# Reshaping a minibinder against an excisionase family protein

The surface this minibinder covered had a hydrophobic stretch, rich in isoleucine and leucine, with charged side chains around its edges. It belonged to an excisionase family DNA-binding protein from Cellulomonadaceae.

Target sequence: MEPDDRILLTVVEAARRLGVGRSLMYELLGSGQVESIHIGRLHKVPIDALETFVARTRADSRPSSTGATASTQRRADGTDR

Starting binder: PPPSPDEIEQMERNLPRNRRQGRRSAARTLRRRGIPYDADGDNSGVSAAARRYVDRYTDQLMAEARAIIDARRAA

Predicted complex (target, then binder):
Amino acid sequence: MEPDDRILLTVVEAARRLGVGRSLMYELLGSGQVESIHIGRLHKVPIDALETFVARTRADSRPSSTGATASTQRRADGTDR
Amino acid sequence: PPPSPDEIEQMERNLPRNRRQGRRSAARTLRRRGIPYDADGDNSGVSAAARRYVDRYTDQLMAEARAIIDARRAA
């Protein structure tokens, strides 16, 4: 196995990297939120797809303002739209 | 169990589809980053960095797919 140069992960490895369970991983793959490919019957997840998914999720939760209020309260919630 | 010769041939036959999927995946990634890219169209007007990203992603993906096929053939 060529660990450092590989960019294709199994579904299990991808789920572990994202810290999600198998059911959520399947949902992300099925909806296209995480990109993947098939090599014959093998289902592989490119590592860039994971990083892009994480970056997209972070960008969606990006704070829109930083007024002069209690500014550090909550600007990176990440759970709402 | 190790793949049959028929499965190996099928995996090789899937490579063009895998290449297209890789390009579409990379394009979708760019779109979510705000960079328009058409995986099936003309992108000569898209930035060189974006085109390089898609090409590198696709080339690396294809190289790994071939390595997986070779490893399973040897098994």

The binder's first helix lay along target Ile37 and Ile39 and formed salt bridges with target Glu35 and Arg41. Its second helix covered target Ile7 and Leu8. All structures here were modelled, so every effect on binding is a prediction rather than a measurement.

Each variant was compared with the parent, the best design up to that point. Replacements always refer to the binder.

## Arginine 32 to aspartate

The predicted effect of arginine 32 to aspartate was that binding got neither stronger nor weaker. The arginine had only grazed target Arg56, and the aspartate grazed target Thr52 and Arg56. Reversing the charge apparently mattered little at so loose a contact, and the parent stayed.

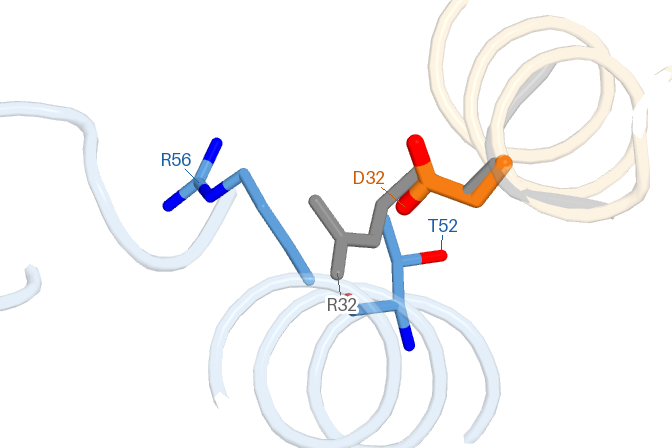
Arginine 32 to aspartate near target Thr52 and Arg56, with the old side chain gray, the new one orange and target residues blue. Throughout, dashed lines are the polar contacts of just the one model drawn; a bond that most other predictions lack is treated as absent in the text.

## Arginine 28 to threonine

Introducing arginine 28 to threonine gave a predicted decline in binding. The arginine had formed a salt bridge with target Glu35, which a short, neutral threonine cannot do. That loss was a plausible cause, although the variant could not be placed reliably on the target. It was dropped.

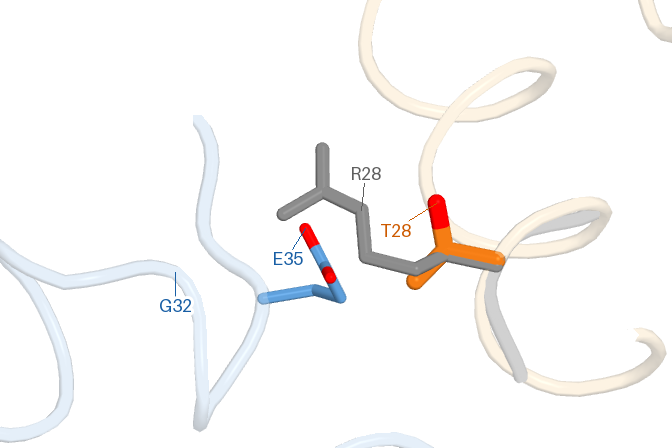
Arginine 28 to threonine, overlaid on the parent's pose near target Gly32 and Glu35.

## Glutamine 21 to methionine, tyrosine 57 to lysine, isoleucine 68 to tryptophan

Put simply, these three replacements were predicted to make the binder stick less tightly. In the parent, Gln21 had rested on target Ile37, Tyr57 on target Asp48, and Ile68 on target Ile39 and Lys44. Tryptophan may have been too bulky, but no dependable pose emerged to single out a cause. The parent stayed.

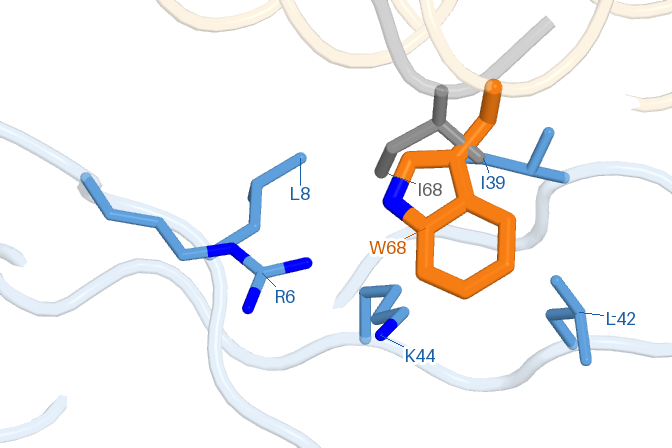
Isoleucine 68 to tryptophan, with target Leu8, Ile39, Leu42 and Lys44.

## Threonine 29 to serine, arginine 33 to tyrosine, glutamate 64 to lysine

In summary, this set was a predicted setback, with an uncertain pose, and was discarded. Binder Thr29 had only brushed target Thr52, and binder Arg33 had no consistent partner. Binder Glu64, however, had lain against target Arg6, Ile7 and Leu8, hydrogen bonding to the backbone of the last two. Lysine cannot accept hydrogen bonds from backbone amides, making it a suspect, though it was not tested alone.

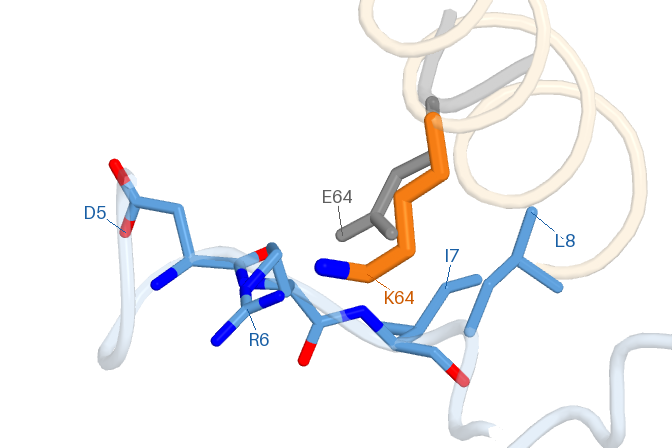
Glutamate 64 to lysine, overlaid on the parent's pose beside target Arg6, Ile7 and Leu8.

## Arginine 32 to tryptophan

There was reason to expect that arginine 32 to tryptophan left binding about the same. The large ring settled against target Ala55, Arg56 and Ala59, where arginine had hardly made contact. Covering more surface at this edge evidently added little, and the parent was retained.

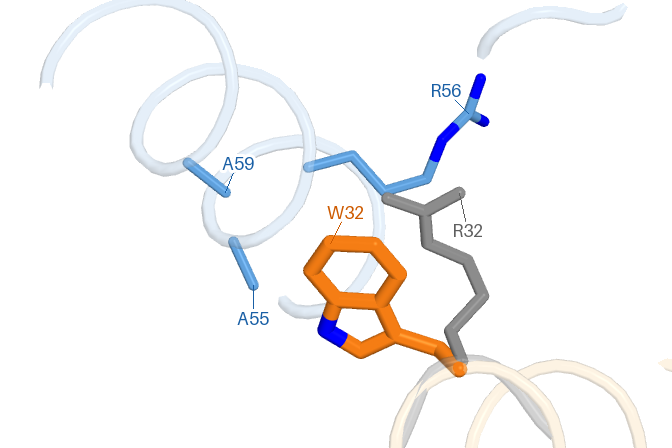
Arginine 32 to tryptophan, with target Ala55, Arg56 and Ala59.

## Methionine 11 to leucine, arginine 28 to lysine, leucine 61 to isoleucine

The predicted effect of these replacements was weaker binding. Each preserved chemical character but altered shape or reach at a contact: binder Met11 on target Ile39 and Gly40, binder Arg28 with target Glu35, and binder Leu61 on target Ile7, Leu8 and Ile37. The pose was too uncertain to show which mattered, and none was kept.

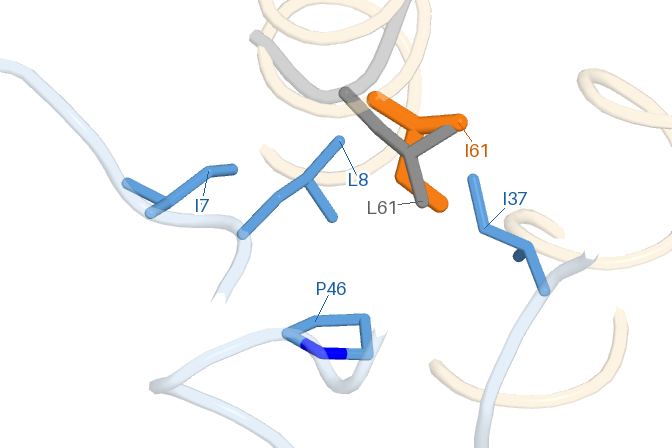
Leucine 61 to isoleucine, overlaid on the parent's pose near target Ile7, Leu8, Ile37 and Pro46.

## Methionine 11 to threonine

Introducing methionine 11 to threonine brought a predicted decline in binding. Methionine's long, flexible side chain had lain across target Ile39 and Gly40. The shorter, more polar threonine probably could not cover that spot, though its pose was unreliable. Methionine stayed.

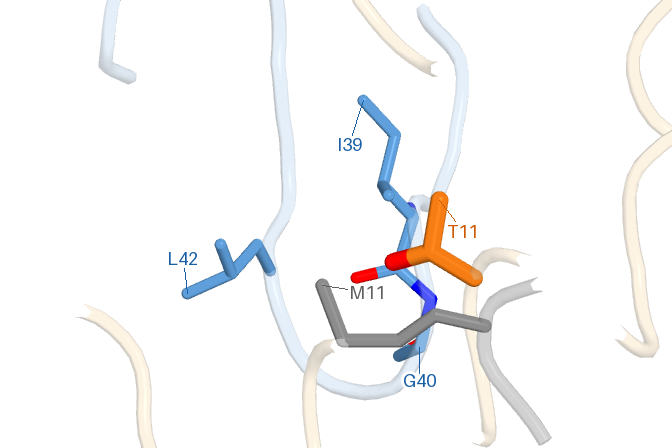
Methionine 11 to threonine, overlaid on the parent's pose near target Ile39, Gly40 and Leu42.

## Proline 1 to serine, leucine 61 to phenylalanine, arginine 72 to alanine

Put simply, this trio was predicted to make the binder stick far more tightly, and it became the parent. Phenylalanine kept leucine's contacts with target Ile7, Leu8 and Ile37 and also reached Pro46, suggesting a fuller fit to the hydrophobic patch. Serine made a backbone hydrogen bond with target Arg41, where proline had no stable contact. Alanine gave up arginine's faint touch on target Leu42.

Elsewhere, binder Thr29 gained a hydrogen bond to target Asp48 and binder Arg32 settled on target Glu51, while binder Asn18 lost its bond to the backbone of target His38. The credit belonged to the whole set.

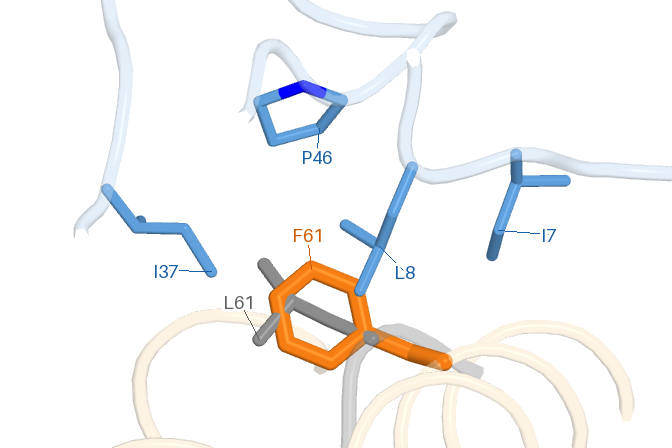
Leucine 61 to phenylalanine, with target Ile7, Leu8, Ile37 and Pro46.

## Aspartate 55 to arginine

In summary, aspartate 55 to arginine was a neutral change in the predictions. Neither side chain made lasting contact with the target, which probably explained why the charge was unimportant. It was not carried forward.

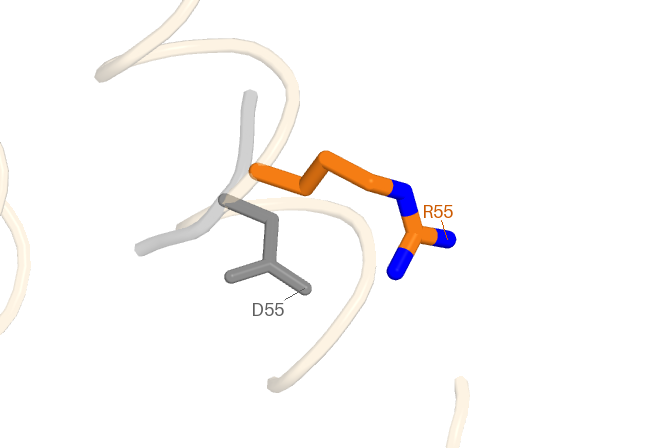
Aspartate 55 to arginine, with no target residue close enough to draw.

## Asparagine 18 to tyrosine, glutamine 21 to valine, threonine 29 to isoleucine

There was reason to expect that these replacements together strengthened binding, and all were adopted. Tyrosine lay against target Ile37 and Ile39, which asparagine had only skimmed, and valine took over glutamine's contact with target Ile37. Nonpolar surfaces plausibly suited those isoleucines better than amides had.

Binder Ile29 rested on target Asp48 without threonine's hydrogen bond, but that aspartate gained a hydrogen bond from binder Ser25 and a salt bridge with binder Arg28. Meanwhile, binder Tyr57, Phe61 and Glu64 lost their packing against target Asp48, Ile37 and Leu8, respectively.

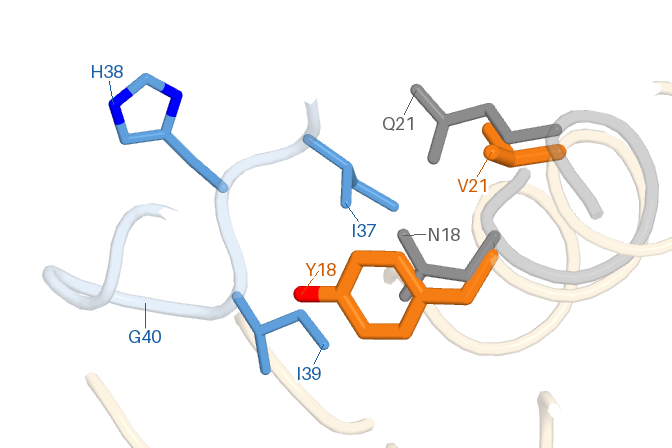
Asparagine 18 to tyrosine and glutamine 21 to valine, along target Ile37, His38, Ile39 and Gly40.

## Glutamine 60 to arginine

The predicted effect of glutamine 60 to arginine was stronger binding, and this variant became the parent. Both side chains hydrogen bonded to the backbone of target Asp5 and leaned on target Ile7, so those contacts did not explain the gain. The positive charge may have suited this acidic stretch of the target. Farther along the helix, binder Ile69 came to rest on target Ile39.

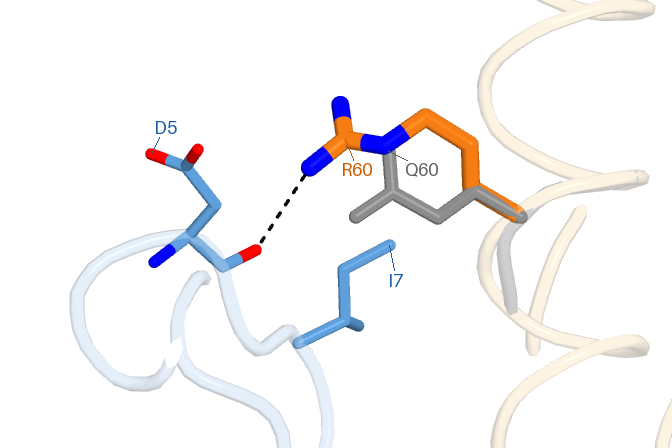
Glutamine 60 to arginine, with target Asp5 and Ile7.

## Arginine 32 to alanine, tyrosine 57 to alanine, glutamate 64 to aspartate

Introducing these three gave a steep predicted decline in binding, and the parent stayed. By now binder Arg32 formed a salt bridge with target Glu51 and a hydrogen bond to target Thr52, and alanine made neither. A once tolerant position may therefore have become important. Binder Ala57 gave up tyrosine's contact with target Ile7, and binder Arg28 lost target Asp48. Binder Asp64 kept the backbone bonds to target Ile7 and Leu8, although it no longer reached target Met1.

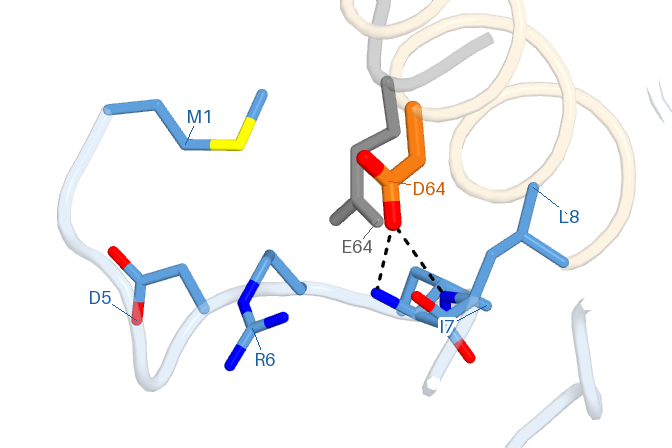
Glutamate 64 to aspartate, with target Met1, Arg6, Ile7 and Leu8.

## Proline 2 to leucine, tyrosine 18 to glutamate, phenylalanine 61 to tryptophan

Put simply, this combination was predicted to make the binder stick far less tightly, and it was set aside. Glutamate scarcely met target Ile37 and Ile39, plausibly a poor place for a charge. Binder Val21 also left target Ile37, and binder Arg60 lost its bond to target Asp5. Tryptophan added target Ile37 to phenylalanine's contacts, and leucine made a backbone hydrogen bond with target Arg41, but these additions evidently did not compensate.

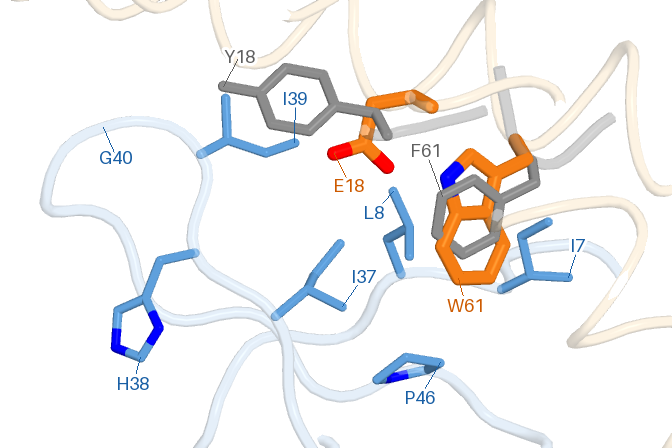
Phenylalanine 61 to tryptophan and tyrosine 18 to glutamate, with target Ile7, Leu8, Ile37, Ile39 and Pro46.

## Tyrosine 18 to valine, phenylalanine 61 to leucine, glutamate 64 to valine

In summary, these smaller side chains were a predicted setback and were not kept. Binder Val18 held target Ile37 but lost Ile39, and binder Leu61 retained only target Leu8. Binder Val64 touched target Pro3, Asp4 and Leu8 but lacked glutamate's backbone hydrogen bonds. A new salt bridge from binder Arg24 to target Glu35 apparently could not offset such losses.

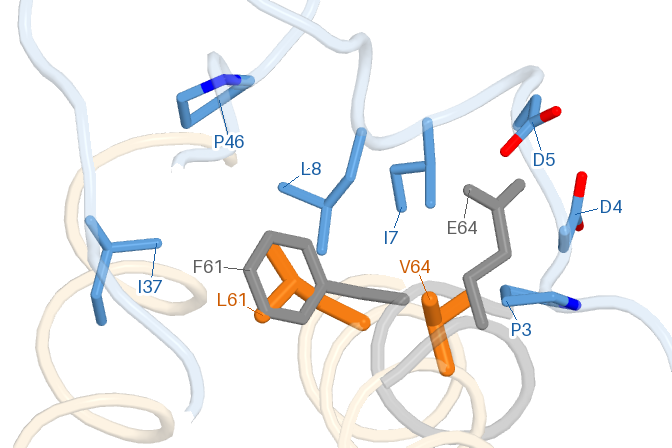
Glutamate 64 to valine and phenylalanine 61 to leucine, with target Pro3, Asp4, Ile7, Leu8 and Pro46.

## Methionine 11 to phenylalanine, tyrosine 18 to tryptophan, valine 21 to phenylalanine

There was reason to expect that these replacements made binding much weaker, so the parent stayed. Binder Phe11 lost target Gly40 and binder Trp18 lost target Ile39, although binder Phe21 extended to target Pro46. Binder Ser25 also lost its hydrogen bond to target Asp48. Three enlarged side chains on one helix face may have disturbed its seating.

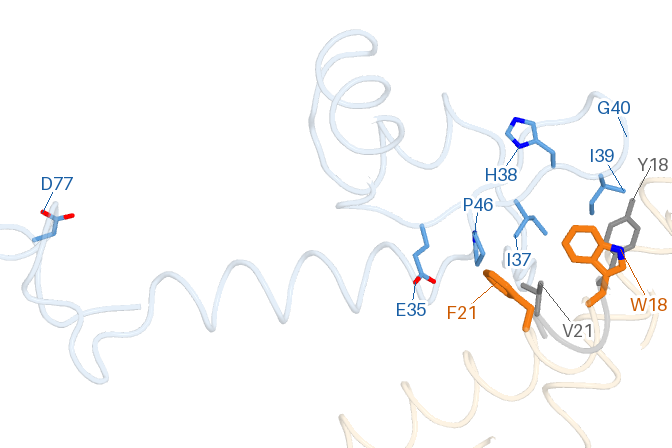
Tyrosine 18 to tryptophan and valine 21 to phenylalanine, with target Ile37, Ile39 and Pro46.

## Serine 25 to methionine

The predicted effect of serine 25 to methionine was far weaker binding. Methionine touched target Glu35, Pro46 and Asp48, but gave up serine's hydrogen bond to Asp48. Binder Phe61 lost target Pro46 and binder Ile69 lost target Ile39, while binder Arg32 gained a salt bridge with target Asp48. This spot seemed to need something small and polar, and serine stayed.

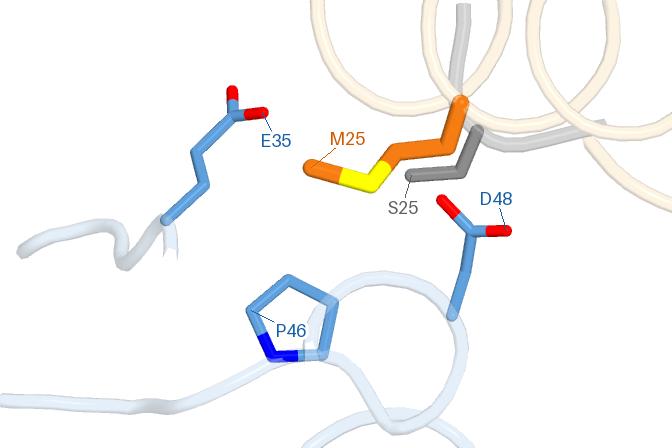
Serine 25 to methionine, with target Glu35, Pro46 and Asp48.

## Arginine 28 to isoleucine

Introducing arginine 28 to isoleucine gave a predicted decline in binding, and arginine was retained. Salt bridges to target Glu35 and Asp48 gave way to glancing contacts with Asp48 and Thr52, and binder Ile69 left target Ile39. As with threonine earlier, a short, uncharged side chain seemed a poor substitute.

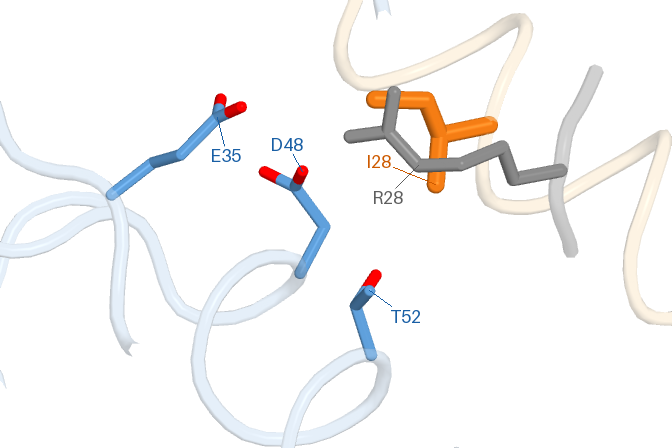
Arginine 28 to isoleucine, with target Glu35, Asp48 and Thr52.

## Arginine 60 to glutamate, phenylalanine 61 to leucine, alanine 72 to arginine

Put simply, these replacements were predicted to make the binder stick much less tightly, and they were dropped. Glutamate lost the hydrogen bond to target Asp5, leucine fell short of target Pro46, and the new arginine sat near target Arg41, where like charges could repel. Binder Tyr18 and Ile69 also lost target Ile37 and Ile39, respectively. The individual costs could not be separated.

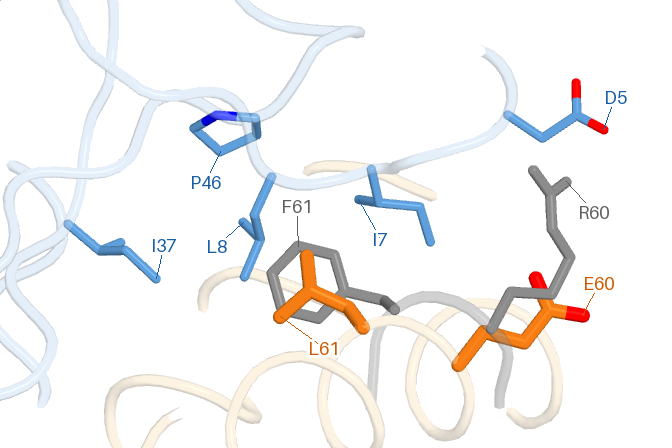
Phenylalanine 61 to leucine and arginine 60 to glutamate, with target Asp5, Ile7, Leu8 and Pro46.

## The best design and what the target wanted

The best design carried the replacements to Ser1, Tyr18, Val21, Ile29, Arg60, Phe61 and Ala72. It was predicted to bind far better than the starting binder, with a confidently modelled interface.

Final binder: SPPSPDEIEQMERNLPRYRRVGRRSAARILRRRGIPYDADGDNSGVSAAARRYVDRYTDRFMAEARAIIDAARAA

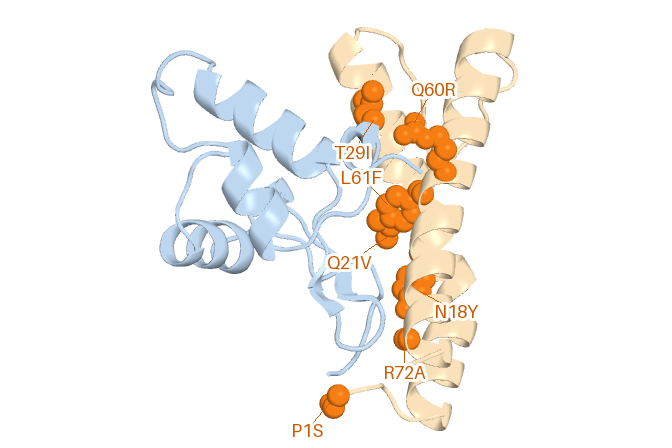
The final complex, with the target pale blue, the binder pale orange and side chains that differ from the start as orange spheres.

The predictions favored well-fitted nonpolar cover at the center. Binder Met11, Tyr18, Val21, Ile68 and Ile69 covered the target strand bearing Ile37 and Ile39, while binder Phe61 lay over target Ile7, Leu8 and Pro46. Most evidence for these choices came from combined replacements.

Around that center, they favored specific polar partners. Single replacements supported a small hydrogen-bonding serine at binder position 25, a long, positive arginine at 28 for target Glu35 and Asp48, and another arginine at 60 beside target Asp5. Less directly, they supported an acid at binder position 64 for the backbone of target Ile7 and Leu8, and arginine at 32 for target Glu51.

They argued against shortening binder Met11 or Arg28 and against nonpolar bulk at binder position 25. More tentatively, they disfavored a charge at binder position 18, a positive side chain at 72 near target Arg41, and large rings crowded together along the first helix.